Interviewer: The target is the addiction module antidote protein, HigA family, from Acidaminococcus: MSNTIVYEDGTAFHPGSYLEDLLDDWQMTPAQFAHKLGKPLETVDQLLAGEIPVDLELASKLEEATEISAAAWLNLQFMFDEKVEAHKK

The starting nanobody, numbered sequentially, is: EVQLVESGGGLVQPGRSLTLSCAASGFTSSDGNMTWYRQAPGKQRELVAFIFGSPTEVADSVKGRFTISRDNAKNSIYLQMNSLRPEDTALYYCAASDFLGPRRLNLKEYWGQGTQVTVSS

Predicted starting complex, target first:
């Protein structure tokens, strides 16, 4: 799927879009990041595609791998979910 | 300037309770997301509790014992810690994050200096 959803009045960015930016900056492949993260490549591919949410466990792993806090990753997920929910009506 | 100031730490016996406070300035707690972390010596920091909008969550290790809350009038969050155990001994501090735009480069994170909690007989 897409880690970005475009609505008439704005765009929802899944945490996966932020990870994509980081990997681009680091010139790191999803497979290399999966190793750094300690998760299967499939999990990283799903995250980059916006197909799985960031929960507390994944946020903690992301903190270790990226030095962006677990709280920030969870906040990104919360903001994405709020934007998606606001457009279901 | 964003500042986060923790208070309420101390030395307590196992089984007792403490309430920690984190007062924010330069950052509105009702608009942002605030969390509690802890770090024991020689260990990685651990996210203990968070509140985003209305939902709250705590780490499994403290579930049933710790509760996070927010008082928007005082621009503060609190951590109620019950049934304290020696393994809860740590520096407890709050964090906030703010996203000034949709890209990673617009992320700002803020950290308090922390308040020490020591659980010992």
């Amino acid at each position: 799927m897409s880690n970005t959803i475009v609505y008439e009045d704005g765009t929802a960015f899944h945490p996966g879009s932020y990870l994509e930016d980081l990997l681009d900056d680091w010139q790191m492949t999803p497979a290399q990041f999966a190793h750094k993260l300690g998760k299967p490549l499939e999990t990283v591919d799903q995250l980059l595609a916006g197909e799985i949410p960031v929960d507390l466990e994944l946020a903690s792993k992301l903190e270790e791998a990226t030095e962006i806090s677990a709280a920030a990753w969870l906040n990104l997920q919360f903001m994405f979910d709020e934007k998606v929910e606001a457009h279901k009506k | 300037e964003v500042q986060l100031v923790e208070s309420g730490g101390g030395l307590v016996q196992p089984g007792r309770s403490l309430t920690l406070s984190c007062a924010a300035s330069g950052f509105t707690s009702s608009d942002g997301n605030m969390t509690w972390y802890r770090q024991a010596p020689g260990k990685q920091r651990e996210l203990v509790a968070f509140i985003f909008g209305s939902p709250t969550e705590v780490a499994d290790s403290v579930k049933g014992r710790f509760t996070i809350s927010r008082d928007n009038a005082k621009n503060s969050i609190y951590l109620q810690m019950n049934s304290l155990r020696p393994e809860d001994t740590a520096l407890y501090y709050c964090a906030a994050s703010d996203f000034l735009g949709p890209r990673r480069l617009n992320l700002k994170e803020y950290w308090g200096q922390g308040t020490q909690v020591t659980v010992s007989s």

Designer: Every structure and outcome here is a computed prediction, with no lab measurement behind it.

Interviewer: Good or bad for binding: the binder mutations T to M at position 35, S to Y at 97 and E to L at 109?

Designer: Bad, by prediction. Originally, binder T35 rests on target A71, while binder S97 and E109 hydrogen-bond to target N75 and S69. The variant has no reliable pose, so crowding and lost hydrogen bonds are only plausible causes.

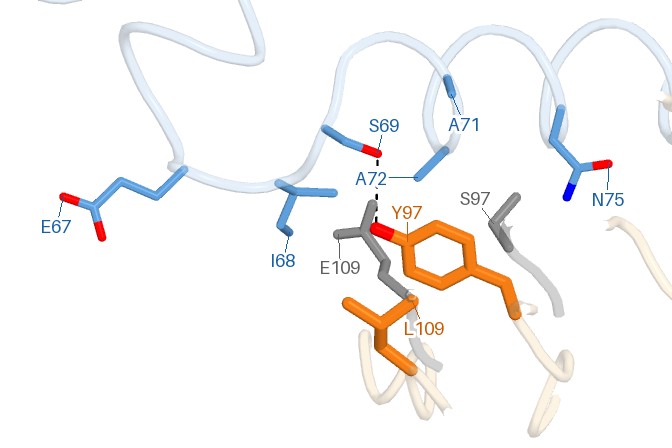
Binder S to Y at 97 and E to L at 109 near target S69, A72 and N75, with old side chains gray, new ones orange and target residues blue. In every panel, a dashed line is a polar contact in that particular model; some don't hold up in repeat predictions, and the text doesn't count them.

Interviewer: Could you say whether T to Y at position 35 with P to V at 102 is favourable?

Designer: No, it is predicted to be unfavourable. Binder P102, in CDR3, lies against target F13 in the parent sequence. Valine may loosen that loop, and tyrosine may be too large beside target A71, but the new placement is uncertain.

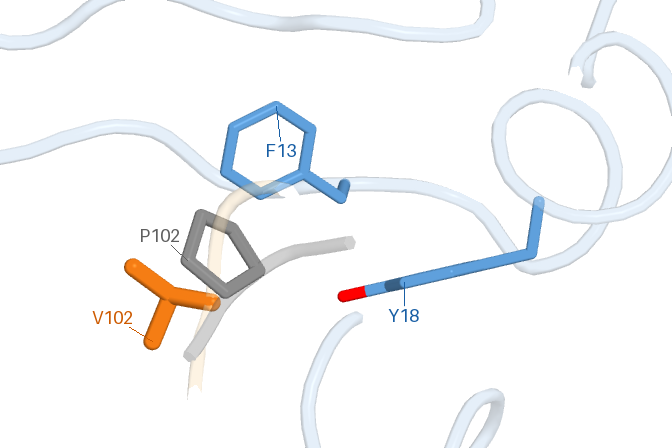
Binder P to V at 102, with target F13 and Y18.

Interviewer: Tell me whether N to I at position 33 with R to K at 103 affects binding.

Designer: It seems to: predicted binding weakens. Binder N33 starts against target N75, and binder R103 forms a salt bridge with target D21. Lysine keeps the charge with less reach, while isoleucine removes a polar amide. Without a dependable pose, I can't say which matters.

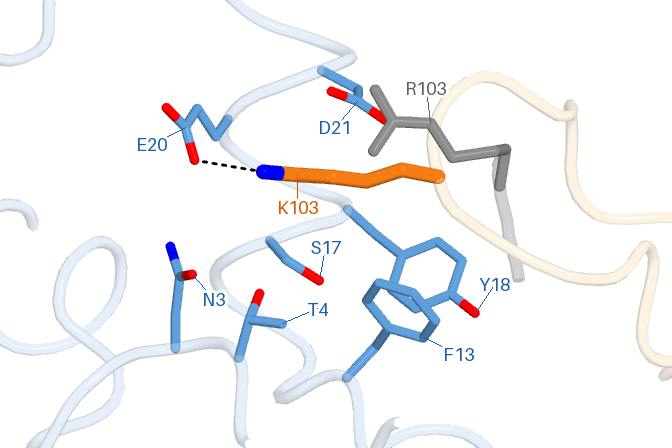
Binder R to K at 103, with target residues including Y18, E20 and D21.

Interviewer: Good or bad: G to A at position 101 and R to T at 103?

Designer: Bad, as modelled, and the complex is left uncertain. Binder G101 only grazes target Y18, though its flexibility might help the loop. Threonine has no charge with which to replace the bridge to target D21.

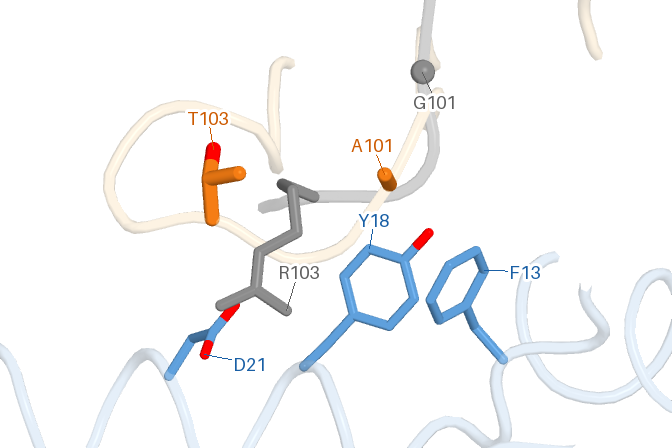
Binder G to A at 101 and R to T at 103, with target F13, Y18 and D21.

Interviewer: Is it favourable to combine F to K at position 99, R to N at 103 and R to P at 104?

Designer: No, the prediction is unfavourable, with no trustworthy pose. Binder F99 normally nestles among target A72, N75, L76 and M79, a largely nonpolar patch likely to disfavour lysine. The binder also gives up the arginines that pair with target D21 and D25, so the blame can't be divided.

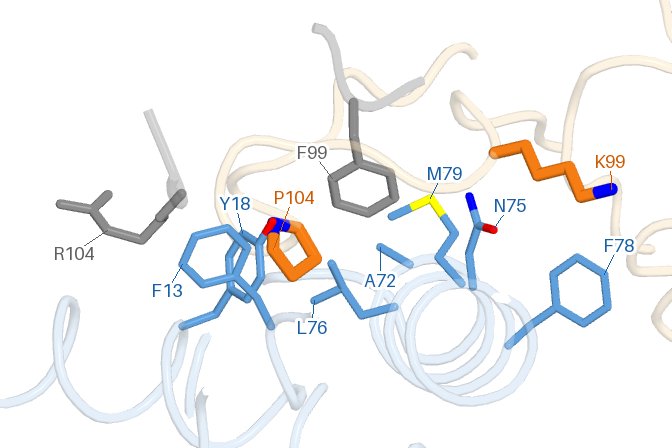
Binder F to K at 99 and R to P at 104, laid onto the parent's pose, near target Y18, N75, L76 and M79.

Interviewer: Do T to S at position 35, F to L at 50 and S to M at 97 affect binding?

Designer: They don't appear to: predicted binding is about level, and the parent sequence stays. Binder S35 has little contact with target A71, but binder L50 trades target L56 for A71 while keeping L74. Binder M97 lies across target A71, A72 and N75, without serine's hydrogen bond. The new packing may offset the losses.

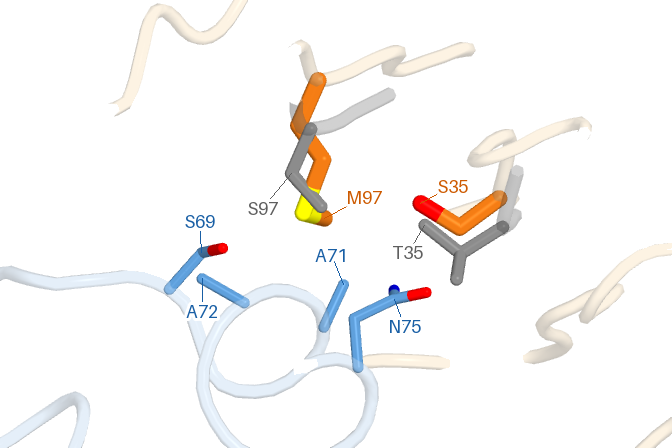
Binder S to M at 97 and T to S at 35, with target S69, A71, A72 and N75.

Interviewer: Good or bad: S to A at position 97, R to N at 103 and R to P at 104?

Designer: Bad, in the prediction. These mutations remove the hydroxyl that bonds to target N75 and the charges facing target D21 and D25. Losing all three may be too much, though there is no firm pose to confirm it.

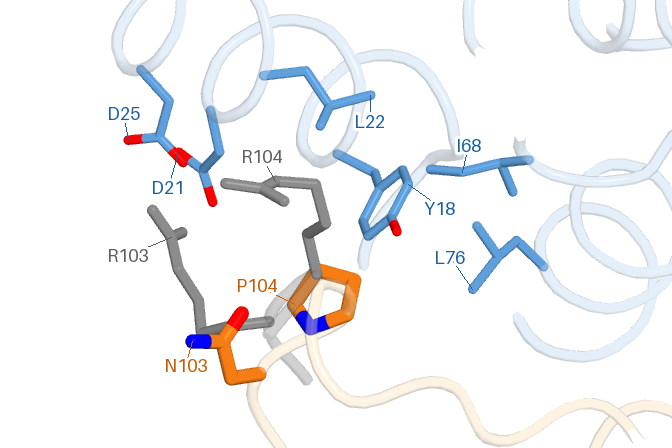
Binder R to N at 103 and R to P at 104, near target Y18, D21, L22 and D25.

Interviewer: Are G to S at position 53, S to D at 97 and R to F at 103 favourable?

Designer: No, they are computed as unfavourable, and the placement is unclear. Binder G53 merely brushes target F78. Aspartate might bury a charge beside target A72, and phenylalanine cannot form a salt bridge with target D21.

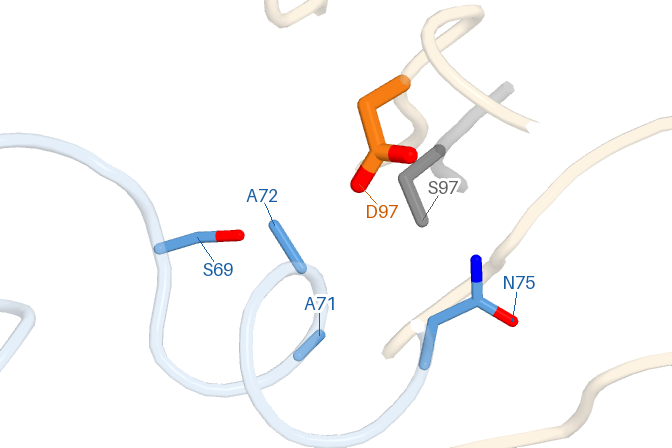
Binder S to D at 97, with target S69, A71, A72 and N75.

Interviewer: Tell me whether G to S at position 53 with R to E at 103 affects binding.

Designer: It seems to: modelled binding weakens, and no convincing pose emerges. Glutamate could repel target D21, which arginine attracts. The serine near target F78 may also contribute.

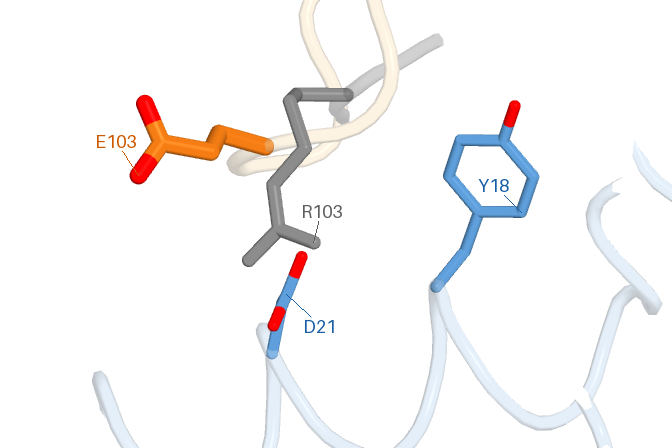
Binder R to E at 103, with target Y18 and D21.

Interviewer: Good or bad: N to S at position 33 and P to I at 102?

Designer: Predicted to be bad. Serine offers less surface to target N75, and isoleucine replaces the rigid ring against target F13. Either could matter, but the modelled complex is too uncertain to tell.

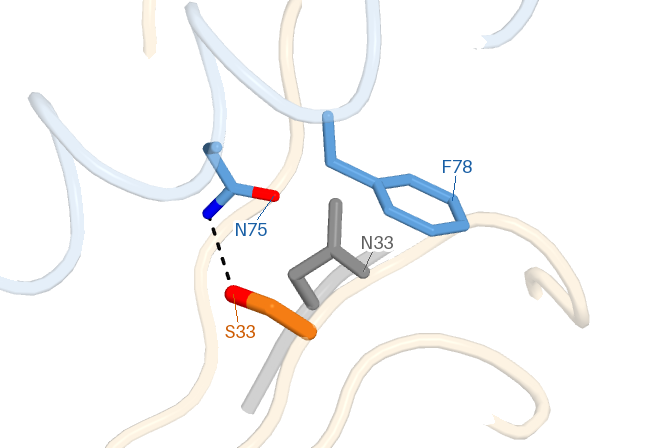
Binder N to S at 33, with target N75 and F78.

Interviewer: Could you say whether P to R at position 55 with V to Y at 58 is favourable?

Designer: Yes, it is predicted to be favourable, and both mutations enter the parent sequence. Neither old CDR2 residue has a consistent target contact. Now binder R55 lies on target F78 and forms a salt bridge with D81, while binder Y58 just reaches target L56. Binder F50 and E57 also meet target F78. Wider coverage of that helix may outweigh the hydrogen bonds that binder Y37 loses.

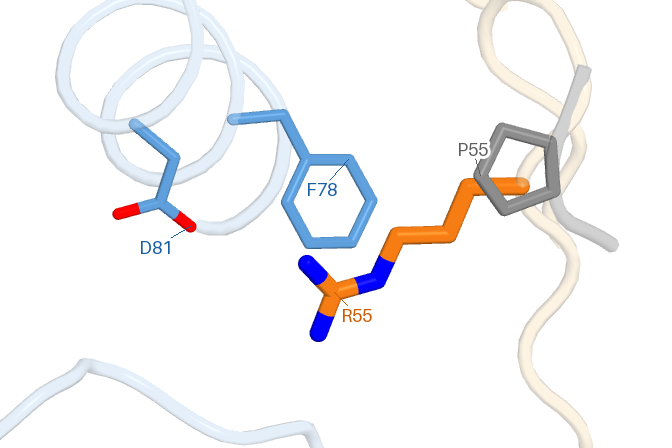
Binder P to R at 55, with target F78 and D81.

Interviewer: Do E to V at position 57 and E to T at 109 affect binding?

Designer: They seem to: predicted binding weakens. Binder V57 keeps target F78 and adds L56 and L74, suitable company for a nonpolar side chain. But the shorter binder T109 loses the hydrogen bond to target S69, which I suspect is the cost.

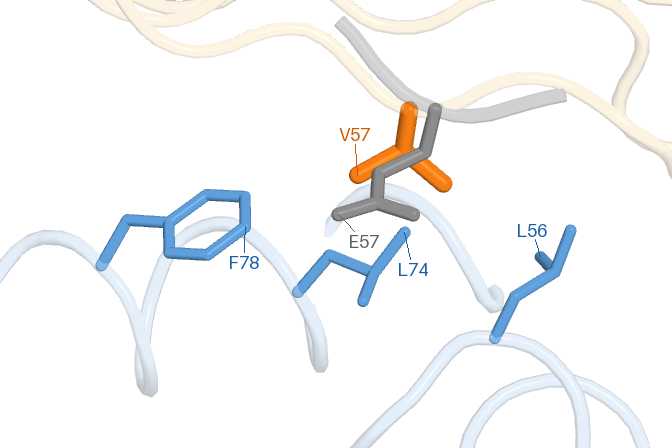
Binder E to V at 57, with target L56, L74 and F78.

Interviewer: Good or bad: F to L at position 99 and E to Q at 109?

Designer: Bad, with a large predicted drop and no reliable pose. Leucine may underfill the ring's place among target A72, N75, L76 and M79, and neutral glutamine may be a poorer partner for target S69. Even conservative mutations can be costly together.

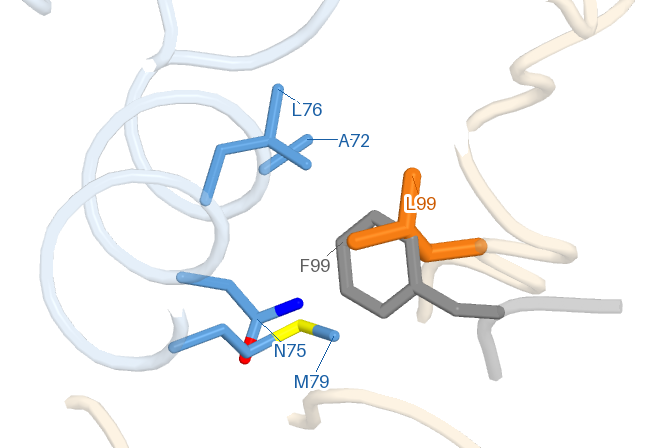
Binder F to L at 99, with target A72, N75, L76 and M79.

Interviewer: Is E to I at position 57 with L to R at 105 favourable?

Designer: Yes, favourable as modelled, and both are carried forward. Binder I57 covers the hydrophobic target residues L56, L74 and F78, where glutamate meets only F78. Binder R105 gives up leucine's contacts with target Y18 and I68 for a salt bridge to D25. Binder Y37 also regains its hydrogen bonds to target E63 and the A70 backbone. Neither mutation can take sole credit.

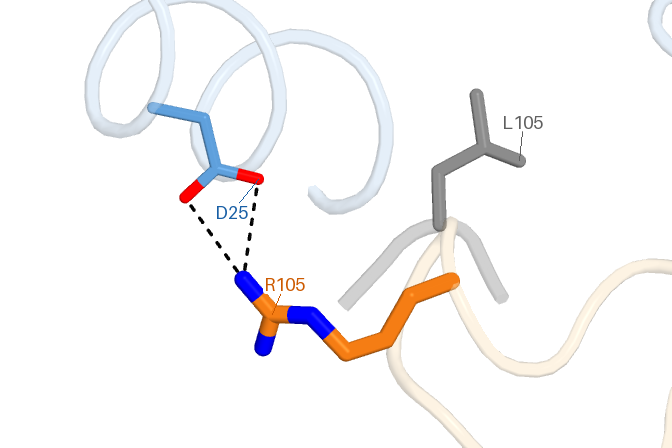
Binder L to R at 105 beside target D25, with the old binder laid onto the new pose.

Interviewer: Tell me whether F to Y at position 52, R to E at 55 and R to P at 104 affect binding.

Designer: They seem to: predicted binding improves, and all three join the parent sequence. Binder Y52 keeps target F78, M79 and E82, adds N75, and hydrogen-bonds to E82, a natural use for its hydroxyl. Binder position 55 stays on target F78 despite the charge reversal. Binder P104 loses arginine's bridge to target D25 and backbone bond to D21, but fits against Y18, D21 and L22. The earlier losses with this proline also remove binder R103, so its companions may explain them.

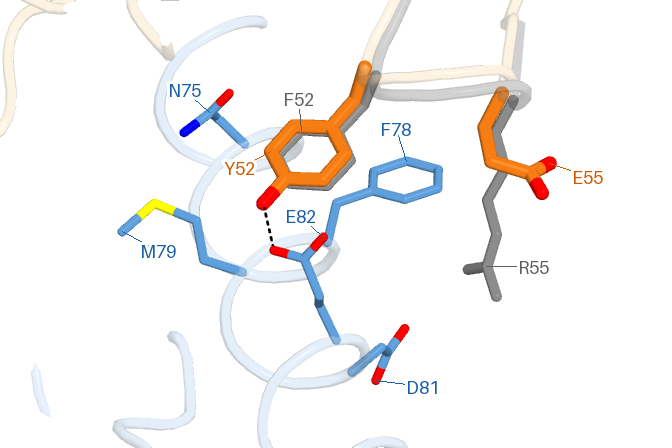
Binder F to Y at 52 and R to E at 55, with target N75, F78, M79, D81 and E82.

Interviewer: Good or bad: Y to N at position 52 and L to S at 107?

Designer: Bad, by a wide predicted margin. Binder N52 hydrogen-bonds to target N75 and still meets F78, but no longer reaches M79 or E82. Binder S107 loses leucine's hold on target Y18 and I68. Small polar residues probably leave both surfaces poorly covered.

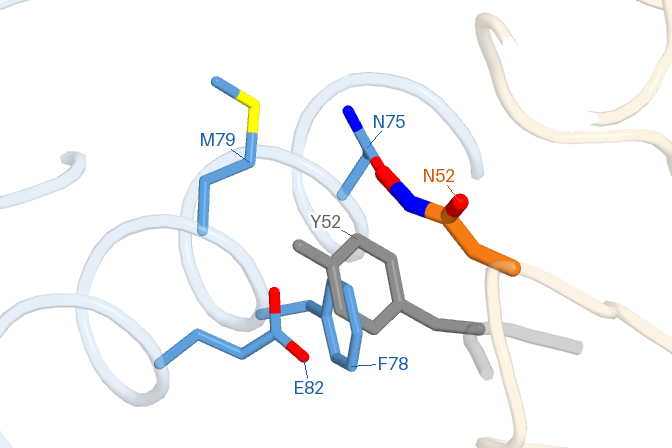
Binder Y to N at 52, with target N75, F78, M79 and E82.

Interviewer: Are N to S at position 33 and Y to K at 52 favourable?

Designer: No, the prediction is strongly unfavourable. Binder S33 preserves the contact and hydrogen bond with target N75. Binder K52 bonds to that residue too and keeps target F78, but loses M79 and E82. That points to the missing tyrosine, without isolating it.

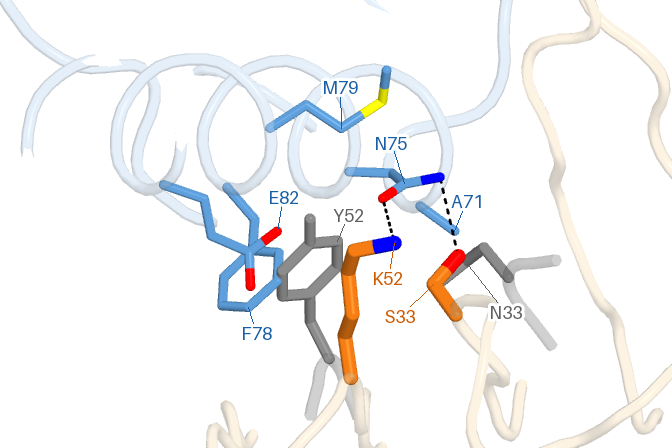
Binder Y to K at 52 and N to S at 33, near target N75, F78, M79 and E82.

Interviewer: Do N to Y at position 33 and F to V at 50 affect binding?

Designer: They seem to: computed binding weakens sharply. Binder Y33 touches target N75 and M79 but forfeits the hydrogen bond to N75. Binder V50 loses target A71 and only skims L74, N75 and F78, probably leaving a gap in place of the ring.

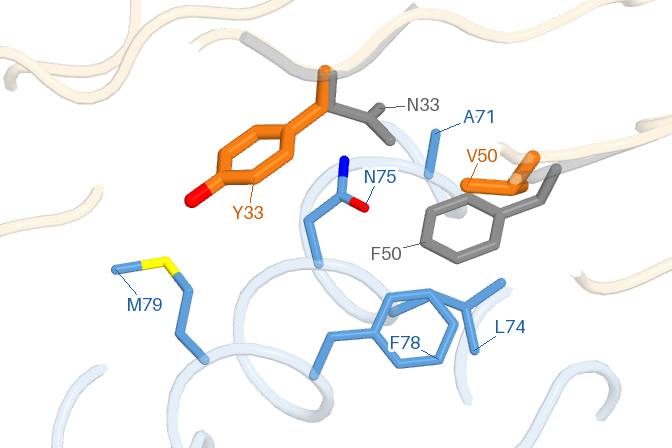
Binder F to V at 50 and N to Y at 33, with target A71, L74, N75, F78 and M79.

Interviewer: Which design is best overall?

Designer: The one carrying binder Y52, E55, I57, Y58, P104 and R105. It has a confidently modelled interface and is predicted to bind far better than the start: EVQLVESGGGLVQPGRSLTLSCAASGFTSSDGNMTWYRQAPGKQRELVAFIYGSETIYADSVKGRFTISRDNAKNSIYLQMNSLRPEDTALYYCAASDFLGPRPRNLKEYWGQGTQVTVSS

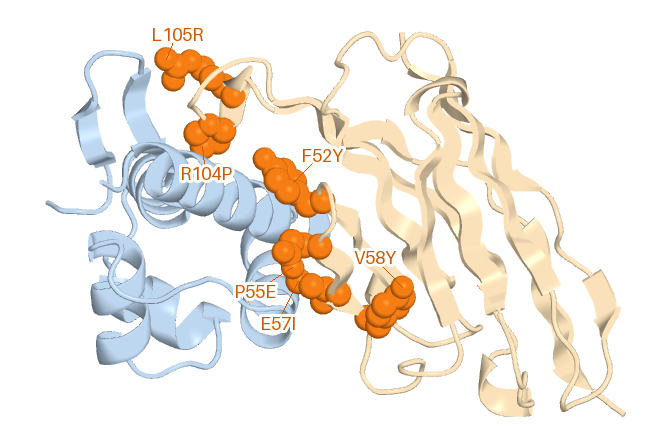
The whole final complex, with the target pale blue, the binder pale orange and side chains that differ from the start as orange spheres.

Interviewer: What does this target want from a binder?

Designer: The predictions favour broad packing along the target helix from A70 to E82. On the binder, that means aromatic rings at 50 and 99, tyrosine at 52 to reach target E82, and isoleucine at 57 against target L56, L74 and F78. In the binder's CDR3, P102, P104 and L107 cover a second patch, around target F13, Y18, L22 and I68.

They also favour keeping the polar partners: binder N33 with target N75, binder R103 with target D21, and binder E109 with target S69. The binder's framework adds Y37 and R45 at target E63, along with packing from its own L47 and W111, though none of these is varied.

The predictions argue against shrinking the binder's aromatic residues, putting bulk at 35, or replacing P102, R103, L107 or E109. Because every round combines mutations, each single-position preference remains an inference.